# Side-chain replacements in an antibody against twinfilin-2

The target is an ADF-H domain of mouse twinfilin-2, an actin-binding protein. The site is a helix and the loop leading into it, together with the domain's N-terminus and nearby acidic residues.

Target sequence: GLAFPLQPEAQRALQQLKQKTVNYIQLKLDLERETIELVHTEPTNVAQLPSRIPRDAARYHFFLYKHTHEGDALESVVFIYSMPGYKCSIKERMLYSSCKSRLLDSVEQDFQLEIAKKIEIGDGAELTAEFLYDEVH

Starting antibody Fv: VH: EVQLVQSGAEVKKPGESLKISCKGSGYTSPYDAIGWVRQMPGKGLEWMGIIVPYDSLTRYSPSFQGQVTISADKSITTAYLQWSSLKASDTAMYYCARIDLVDPEGFDHWGQGTLVTVSS VL: DIVMTQTPLSSPVTLGQPASISCRSSQSLQTTNGELALYWLQQRPGQPPRLLIYEASNRASGVPDRFSGSGAGTDFTLKISRVEAEDVGVYYCMQDLQIPLTFGGGTKVEIK

The two are predicted to dock like this:
């Protein structure tokens, strides 16, 4: 995959996710700087997650999904790549798709975050509580 | 300077296979993709698909999905367009075009074209 | 699919006179950054396509200033202020907002 380096603020956000002091990260590609940049880390629960997905822009997301399985409380980092079916040029689509694998390698290797599930969606409405439960389990 | 050089004209019969090439040179960044465009005789332009040669990430027009194979060899900066079984309706001029994924100009360099003629 | 409709189909022009080519898309071509995913290509007889205009209004490198693009939303125009003999050919609009990428049907500019 193609590589864009992470800006320092995005790196700090990933460290905060490892430490569980944030539960959500949204990242974007900056074509001019050729870097991966932090959009925000607004606290996010499962009900809010669909609203975090832009309808007119591609994004990468990391979400600390808190769930219960057979009585055990679990926390799983879920990666989400959102790419709407319109308003994103082919250049943006190809670039996000190609840069995804190197980002995930870096997240796992350099930040020691285990990604429980990698999800691709076009519409935030797809991210229901039932969907997330089924994907992780 | 960016240049795209395509393989030469082909005369084929229906049912034969074919692989044509598009060799690039002069790239200033690794963020390139190669698109393939068909132009049937006397007709307009049709987008067939796009590939990122570095990792072979490929996307097809729905009209061409399953009809052709787009591939690349990143070691020689070459993209390919391939048919397993040609039809007479594949007679056309085929162009490749380079897209710098981070440059605002799209499709700024085009190959010279490869004429494919398929006749019995 | 985004349908691109060009008019006219043919534009015979006297040398030195202006030409105007229209392109209409079936939906807005505005990208996430507010840019327009609309391109104009020129194909001279016997030659590959050549990029003229990107993002609806920006001339590509080496394109003479007699070519200009304008428009927004779904309606776009390519103008040639003074047609020269070398401008004979077919002009295409193209969008790259959605897969599949689509082209207009082309407008043939010719000298009468």
């Amino acid at each position: 995959g193609l590589a864009f380096p992470l800006q320092p603020e995005a790196q700090r956000a990933l460290q905060q996710l490892k430490q569980k002091t944030v539960n959500y990260i949204q990242l974007k590609l900056d074509l001019e700087r050729e870097t991966i940049e932090l959009v925000h880390t607004e606290p996010t629960n499962v009900a809010q997650l669909p609203s975090r997905i832009p309808r007119d822009a591609a994004r990468y997301h990391f979400f600390l999904y808190k769930h219960t399985h057979e009585g055990d409380a679990l926390e799983s980092v879920v990666f989400i790549y959102s790419m709407p079916g319109y308003k994103c040029s082919i250049k943006e689509r190809m670039l996000y798709s190609s840069c995804k694998s190197r980002l995930l390698d870096s997240v796992e290797q350099d930040f020691q975050l285990e990604i429980a599930k990698k999800i691709e969606i076009g519409d935030g409405a797809e991210l229901t509580a039932e969907f997330l439960y089924d994907e992780v389990h | 300077e960016v240049q795209l050089v395509q393989s030469g004209a082909e005369v084929k019969k229906p049912g034969e296979s074919l692989k044509i090439s598009c060799k690039g040179s002069g790239y200033t960044s690794p963020y390139d993709a190669i698109g393939w465009v068909r132009q049937m005789p006397g007709k307009g332009l049709e987008w067939m698909g796009i590939i990122v040669p570095y990792d072979s990430l490929t996307r097809y027009s729905p009209s061409f999905q399953g009809q052709v194979t787009i591939s690349a060899d990143k070691s020689i900066t070459t993209a390919y367009l391939q048919w397993s079984s040609l039809k007479a309706s594949d007679t056309a001029m085929y162009y490749c075009a380079r897209i710098d994924l981070v440059d605002p100009e799209g499709f700024d360099h085009w190959g010279q074209g490869t004429l494919v003629t398929v006749s019995s | 699919d985004i349908v691109m409709t060009q008019t006219p189909l043919s534009s015979p022009v006297t040398l030195g006179q202006p030409a105007s080519i229209s392109c209409r898309s079936s939906q807005s071509l505005q990208t996430t950054n507010g840019e327009l995913a609309l391109y104009w290509l020129q194909q001279r007889p016997g030659q590959p396509p050549r990029l003229l205009i990107y993002e609806a209004s920006n001339r590509a490198s080496g394109v003479p200033d007699r070519f200009s693009g304008s428009g927004a939303g779904t309606d776009f125009t390519l103008k040639i202020s003074r047609v020269e003999a070398e401008d004979v050919g077919v002009y295409y609009c193209m969008q790259d907002l959605q897969i599949p990428l689509t082209f207009g049907g082309g407008t043939k500019v010719e000298i009468k």

All structures and binding effects described here are computed, and none has been measured. Numbering runs sequentially along each chain.

Initially, the heavy-chain loops cover target G1, L2 and F4 and the helix from I90 to S98, while the light-chain loops meet target D56, A57, Y86, K87, I90 and E92. Each candidate is built from and compared with the reference, the best design so far.

## Heavy-chain V102Y + light-chain Q27I + T32E + Q98S

This candidate is predicted to diminish binding, so the starting design remains the reference. Light-chain T32 hydrogen-bonds to target E92 and the K87 backbone. Glutamate loses both bonds and puts negative charge beside target D56 and E92. Repulsion is a plausible cause, although other contacts change too: heavy-chain Y102 trades target L95 for E34.

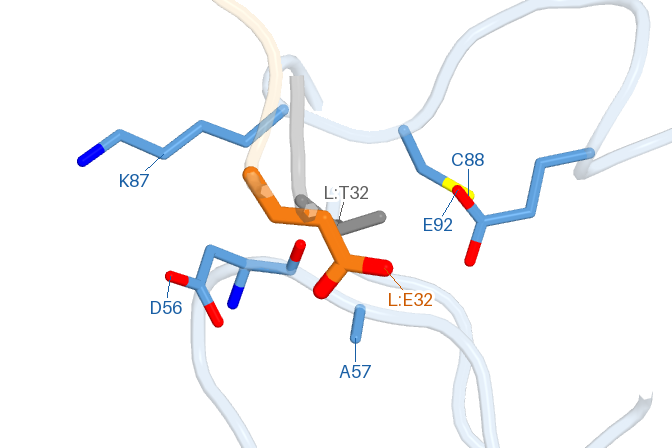
Light-chain T32E near target D56, K87 and E92, with the old side chain gray, the new one orange and target residues blue. The close-ups each come from a single predicted structure, whose polar contacts are dashed; the text goes by what most predictions agree on, which may be fewer bonds.

## Heavy-chain L57T

Predicted binding stays about the same, and the replacement is not kept. Leucine lies against target M94, S97 and S98, whereas the shorter threonine reaches only the serines. This particular contact with M94 appears dispensable.

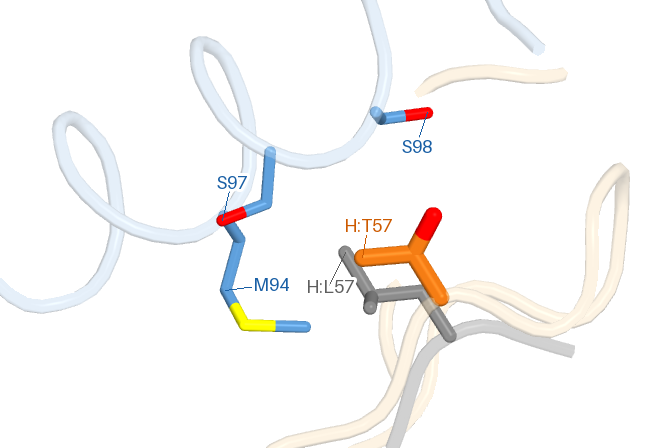
Heavy-chain L57T beside target M94, S97 and S98.

## Light-chain T32H

Histidine is predicted to boost binding and enters the reference. Like threonine, it touches target D56 and A57 and hydrogen-bonds to E92. It loses the backbone bond to target K87 but adds packing against E92, suggesting that a polar ring suits this acidic patch.

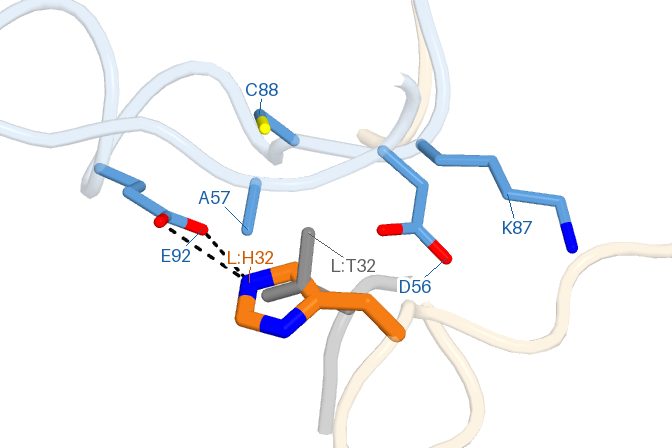
Light-chain T32H among target D56, A57, K87 and E92.

## Heavy-chain T58Y + I99Y + light-chain H32N + Y39W

Together these replacements are predicted to diminish binding, and all are dropped. Light-chain W39 loses tyrosine's hydrogen bond to target K91, while heavy-chain Y99 spreads from K91 onto I90. Light-chain N32 exchanges the bond to target E92 for bonds to the D56 and K87 backbones, and heavy-chain position 58 makes no lasting contact either way. Bulky rings around the target lysine may be unfavorable, but no replacement is isolated.

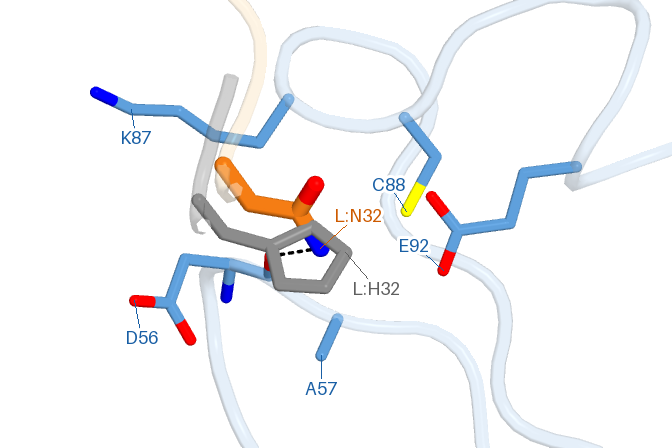
Light-chain H32N with target D56, K87 and E92.

## Heavy-chain I99V + V102L

The pair leaves predicted binding essentially unchanged, and the reference stands. Heavy-chain V99 still touches target K91, and heavy-chain L102 adds target E34 to the contacts with F4 and L95. Both exchanges preserve aliphatic character, which may be why they are tolerated.

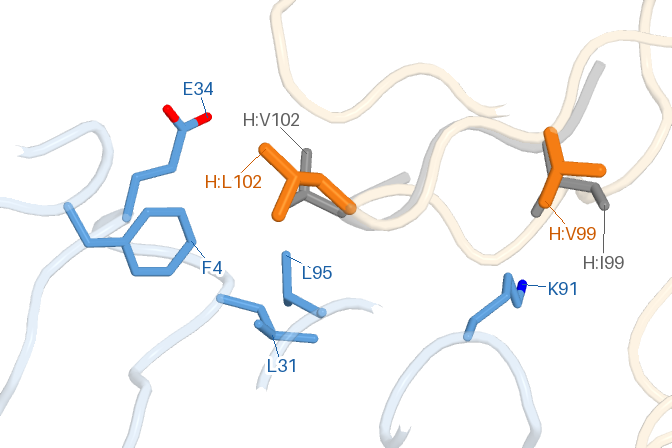
Heavy-chain V102L + I99V with target F4, E34, K91 and L95.

## Heavy-chain V52F + Y54L + light-chain T31E + H32Q

This combination is predicted to diminish binding greatly and is discarded. In the reference, the two heavy-chain residues cover the target's N-terminus, light-chain T31 grazes target K87, and light-chain H32 bonds to target E92. The candidate cannot be placed reliably on the target, so its contacts offer no explanation.

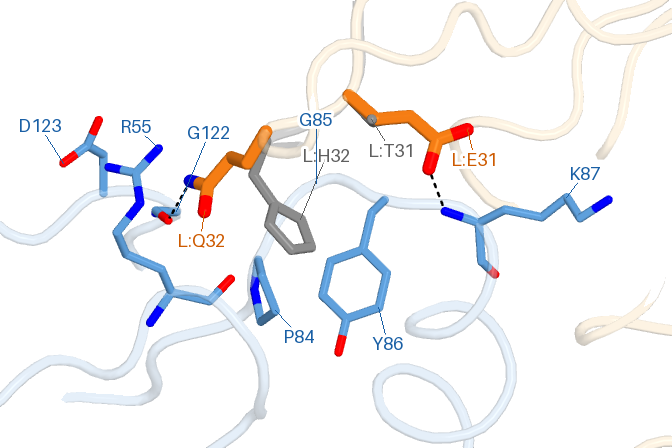
Light-chain H32Q + T31E near target R55, Y86, K87 and D123, with the old binder superimposed on the new pose.

## Heavy-chain V52L + V102L + G106A + light-chain H32N

These four replacements are predicted to boost binding, and all pass into the reference. Light-chain N32 keeps a hydrogen bond to target E92 and adds bonds to the D56 and K87 backbones, consistent with a compact amide fitting this polar patch. On the heavy-chain side, L52 retains the contact with target L2, L102 trades target F4 for E34 while keeping L95, and A106, like glycine, only brushes target K91. This comparison alone cannot apportion the gain.

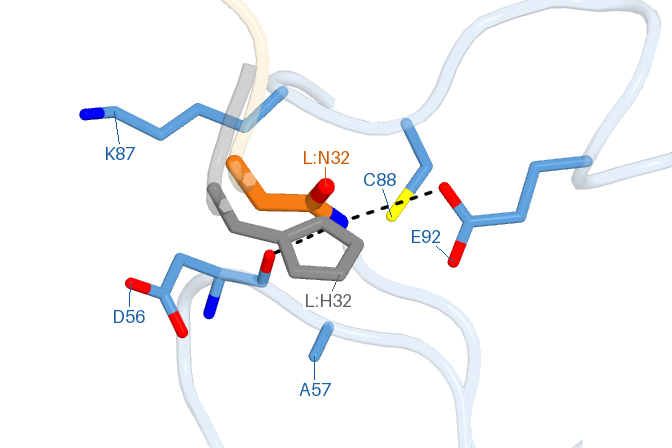
Light-chain H32N beside target D56, K87 and E92.

## Heavy-chain Y31F + L102V

The prediction is diminished binding, so neither replacement is kept. Lacking tyrosine's hydroxyl, heavy-chain F31 rests against target E34 without a hydrogen bond, though it still covers L2, F4 and L95. Heavy-chain V102 retains target L95 but no longer reaches E34. Either change, or their combination, could be responsible.

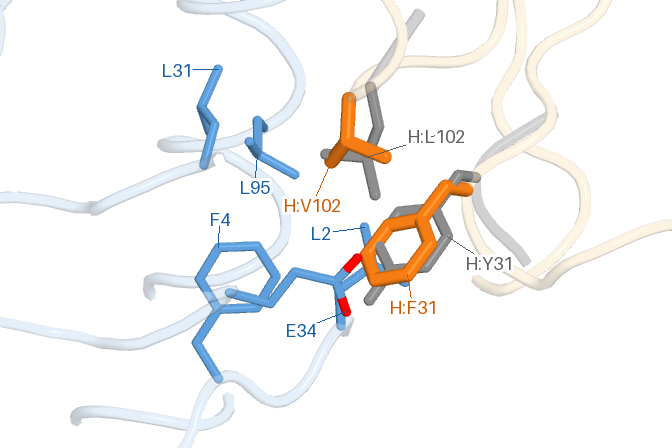
Heavy-chain Y31F + L102V with target L2, F4, E34 and L95.

## Heavy-chain Y31F + L52V + L102V + light-chain N32T

This set is predicted to diminish binding sharply, and the reference holds. Heavy-chain F31 again loses the bond to target E34, although heavy-chain V102 now touches that residue. Heavy-chain V52 withdraws from target L2, and light-chain T32 keeps the backbone bonds but loses the one to target E92. These two additional replacements probably account for the steeper fall than in the preceding candidate.

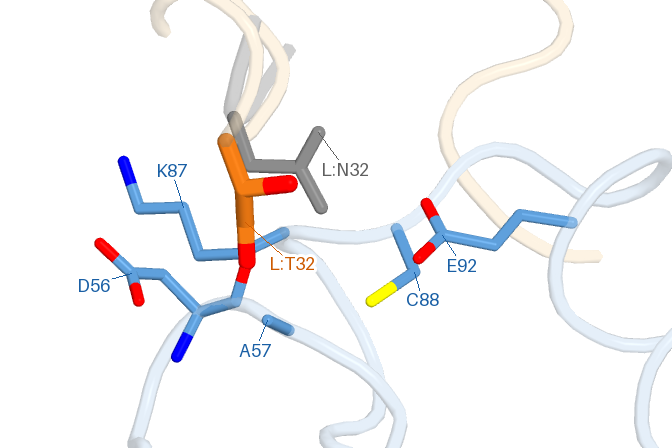
Light-chain N32T near target D56, A57, K87 and E92.

## Heavy-chain Y31H

Histidine makes little difference to predicted binding, and tyrosine stays. The smaller ring keeps target L2 but gives up F4, L95 and the hydrogen bond to E34. A new bond from heavy-chain Y54 to target R102 may compensate. In any case, the E34 bond does not appear essential.

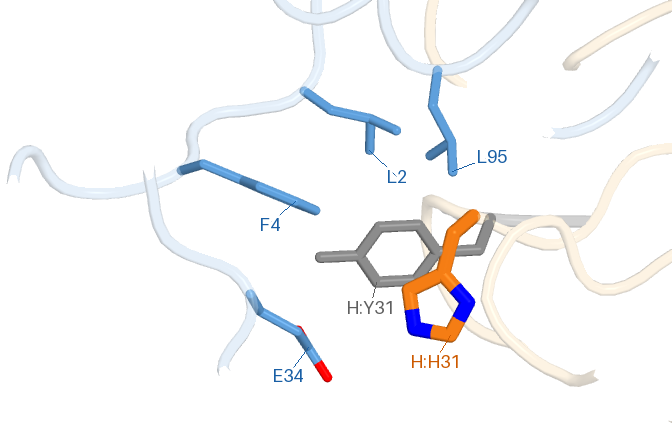
Heavy-chain Y31H with target L2, F4, E34 and L95.

## Heavy-chain I99Q

Binding is predicted to hold steady, and glutamine is not adopted. It lies against target K91 as isoleucine does, so the position seems to accept a neutral polar side chain of moderate size.

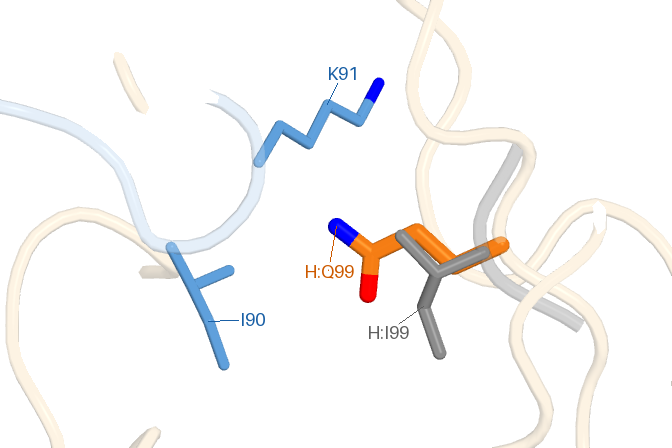
Heavy-chain I99Q beside target I90 and K91.

## Heavy-chain L52V + D55N

Markedly diminished binding is predicted for this pair, which is set aside. Heavy-chain N55 preserves aspartate's hydrogen bond to target S98 while shifting from G1 to L2. Heavy-chain V52 only skims target L2, and heavy-chain Y31 and L102 lose their contacts with target E34. Looser packing at position 52 is a likely contributor, though the lost charge may also matter.

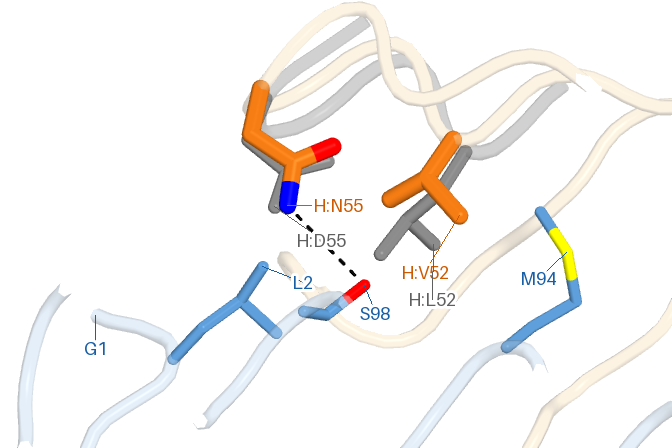
Heavy-chain D55N + L52V with target G1, L2, M94 and S98.

## Heavy-chain I99V + light-chain Q30L

This candidate is predicted to boost binding slightly and becomes the reference. Heavy-chain V99 keeps isoleucine's contact with target K91, and light-chain L30, like glutamine, hardly meets target K87. The contacts do not explain the small gain.

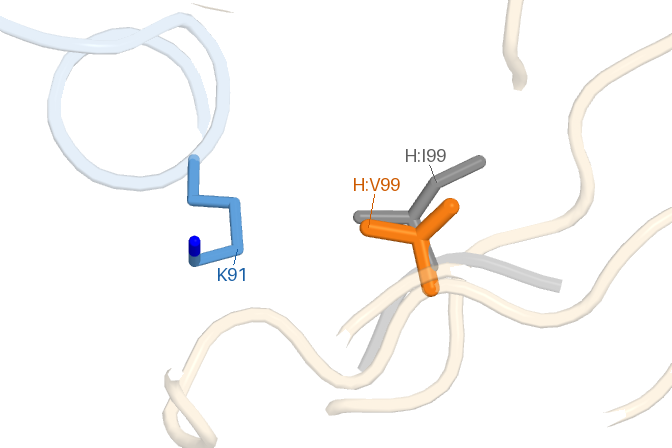
Heavy-chain I99V next to target K91.

## Heavy-chain D55T + V99D + L101Q + light-chain N32K

These replacements are predicted to diminish binding severely, and none is retained. Two salt bridges form, from heavy-chain D99 to target K91 and from light-chain K32 to target D56. However, K32 also approaches the target's positively charged R59 and loses asparagine's backbone bonds. Heavy-chain T55 loses the bond to target S98, and heavy-chain Q101 sets a polar amide against target M94 and L95. The new charge pairs apparently cannot offset the combined costs.

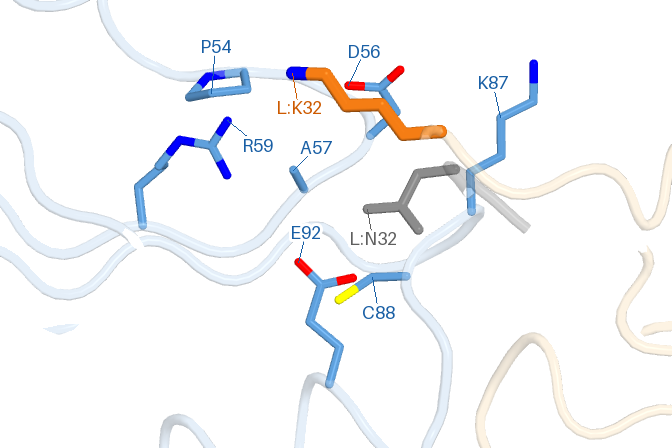
Light-chain N32K among target D56, R59, K87 and E92.

## Heavy-chain L52V

On its own, this replacement is predicted to diminish binding greatly, so leucine remains. Leucine rests against target L2, whereas valine loses that contact and only grazes M94 and S98. The bond from heavy-chain Y31 to target E34 also disappears. Valine does reach L2 in the starting design, but in this setting leucine's extra length seems necessary. That also fits the large predicted losses of both earlier candidates containing L52V.

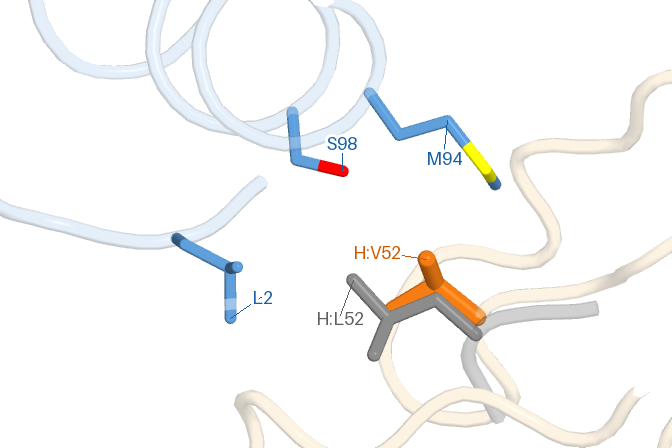
Heavy-chain L52V with target L2, M94 and S98.

## Heavy-chain D55T + light-chain N32M

Predicted binding diminishes steeply, and the reference is unchanged. Heavy-chain T55 still touches target G1 but no longer bonds to S98. Light-chain M32 adds contacts with target A57, C88 and E92 and keeps the K87 backbone bond, yet loses the bond to D56. Broader packing seems a poor substitute for these hydrogen bonds, though the two effects cannot be separated.

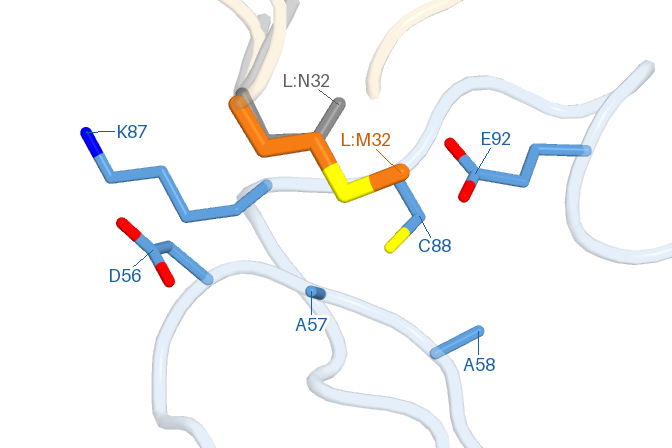
Light-chain N32M near target D56, A57, K87, C88 and E92.

## Heavy-chain R59Y + light-chain Q98K

No appreciable change in binding is predicted, and the pair is not carried forward. Heavy-chain Y59 maintains arginine's hydrogen bond to target S97 and adds packing against R93 and M94. Light-chain position 98 stays at the fringe, near target G85. The extra contacts bring no evident net benefit.

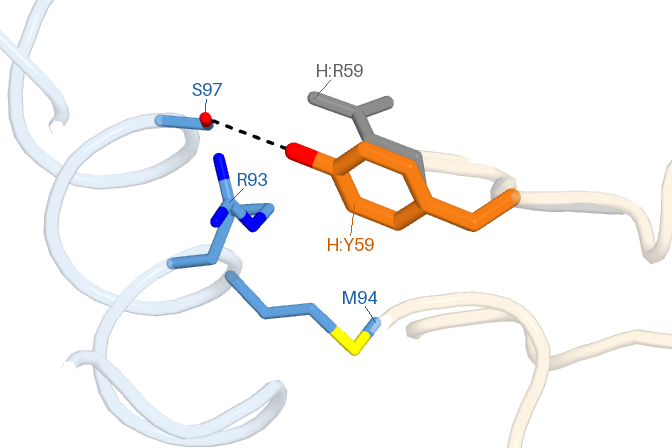
Heavy-chain R59Y beside target R93, M94 and S97.

## The final design and what the target favors

The best design carries heavy-chain V52L + I99V + V102L + G106A and light-chain Q30L + T32N. It is predicted to bind far better than the starting antibody, and its interface is modelled with confidence.

Final sequence: VH: EVQLVQSGAEVKKPGESLKISCKGSGYTSPYDAIGWVRQMPGKGLEWMGIILPYDSLTRYSPSFQGQVTISADKSITTAYLQWSSLKASDTAMYYCARVDLLDPEAFDHWGQGTLVTVSS VL: DIVMTQTPLSSPVTLGQPASISCRSSQSLLTNNGELALYWLQQRPGQPPRLLIYEASNRASGVPDRFSGSGAGTDFTLKISRVEAEDVGVYYCMQDLQIPLTFGGGTKVEIK

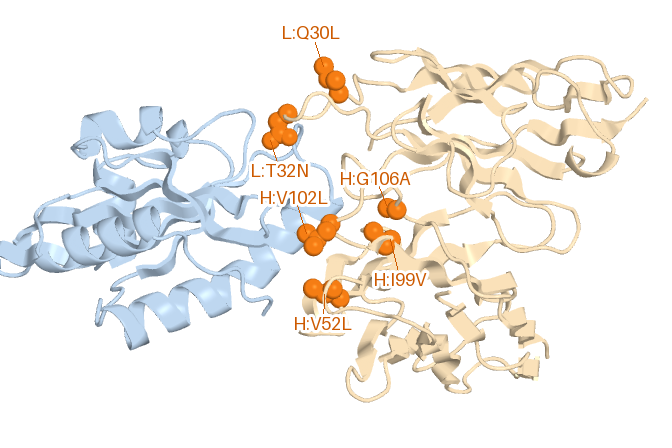
The final complex, with the target pale blue, the binder pale orange and side chains that differ from the start shown as orange spheres.

The predictions favor hydrophobic coverage of the target's helix and N-terminus. Heavy-chain I50, L57, L101 and L102 cover the patch formed by target M94 and L95, while light-chain D96, I99 and L101 surround target I90. Heavy-chain P30, Y31, L52 and Y54 gather around target L2, and leucine over valine at position 52 is the strongest individually supported preference.

Around this core, the predictions favor hydrogen-bonding side chains. At light-chain position 32, facing target D56 and E92, histidine outperforms threonine, and the best design uses asparagine. Heavy-chain D55, which bonds to target S98, is prudent to keep, although it is never replaced alone. There is more freedom at heavy-chain positions 57 and 59, and at 99, where isoleucine, valine or glutamine can lie against target K91.

Above all, the predictions argue against shortening heavy-chain L52. With less certainty, because the evidence comes from combined replacements, they also disfavor charged or long flexible side chains at light-chain position 32, bulkier rings around target K91, and a polar residue at heavy-chain position 101.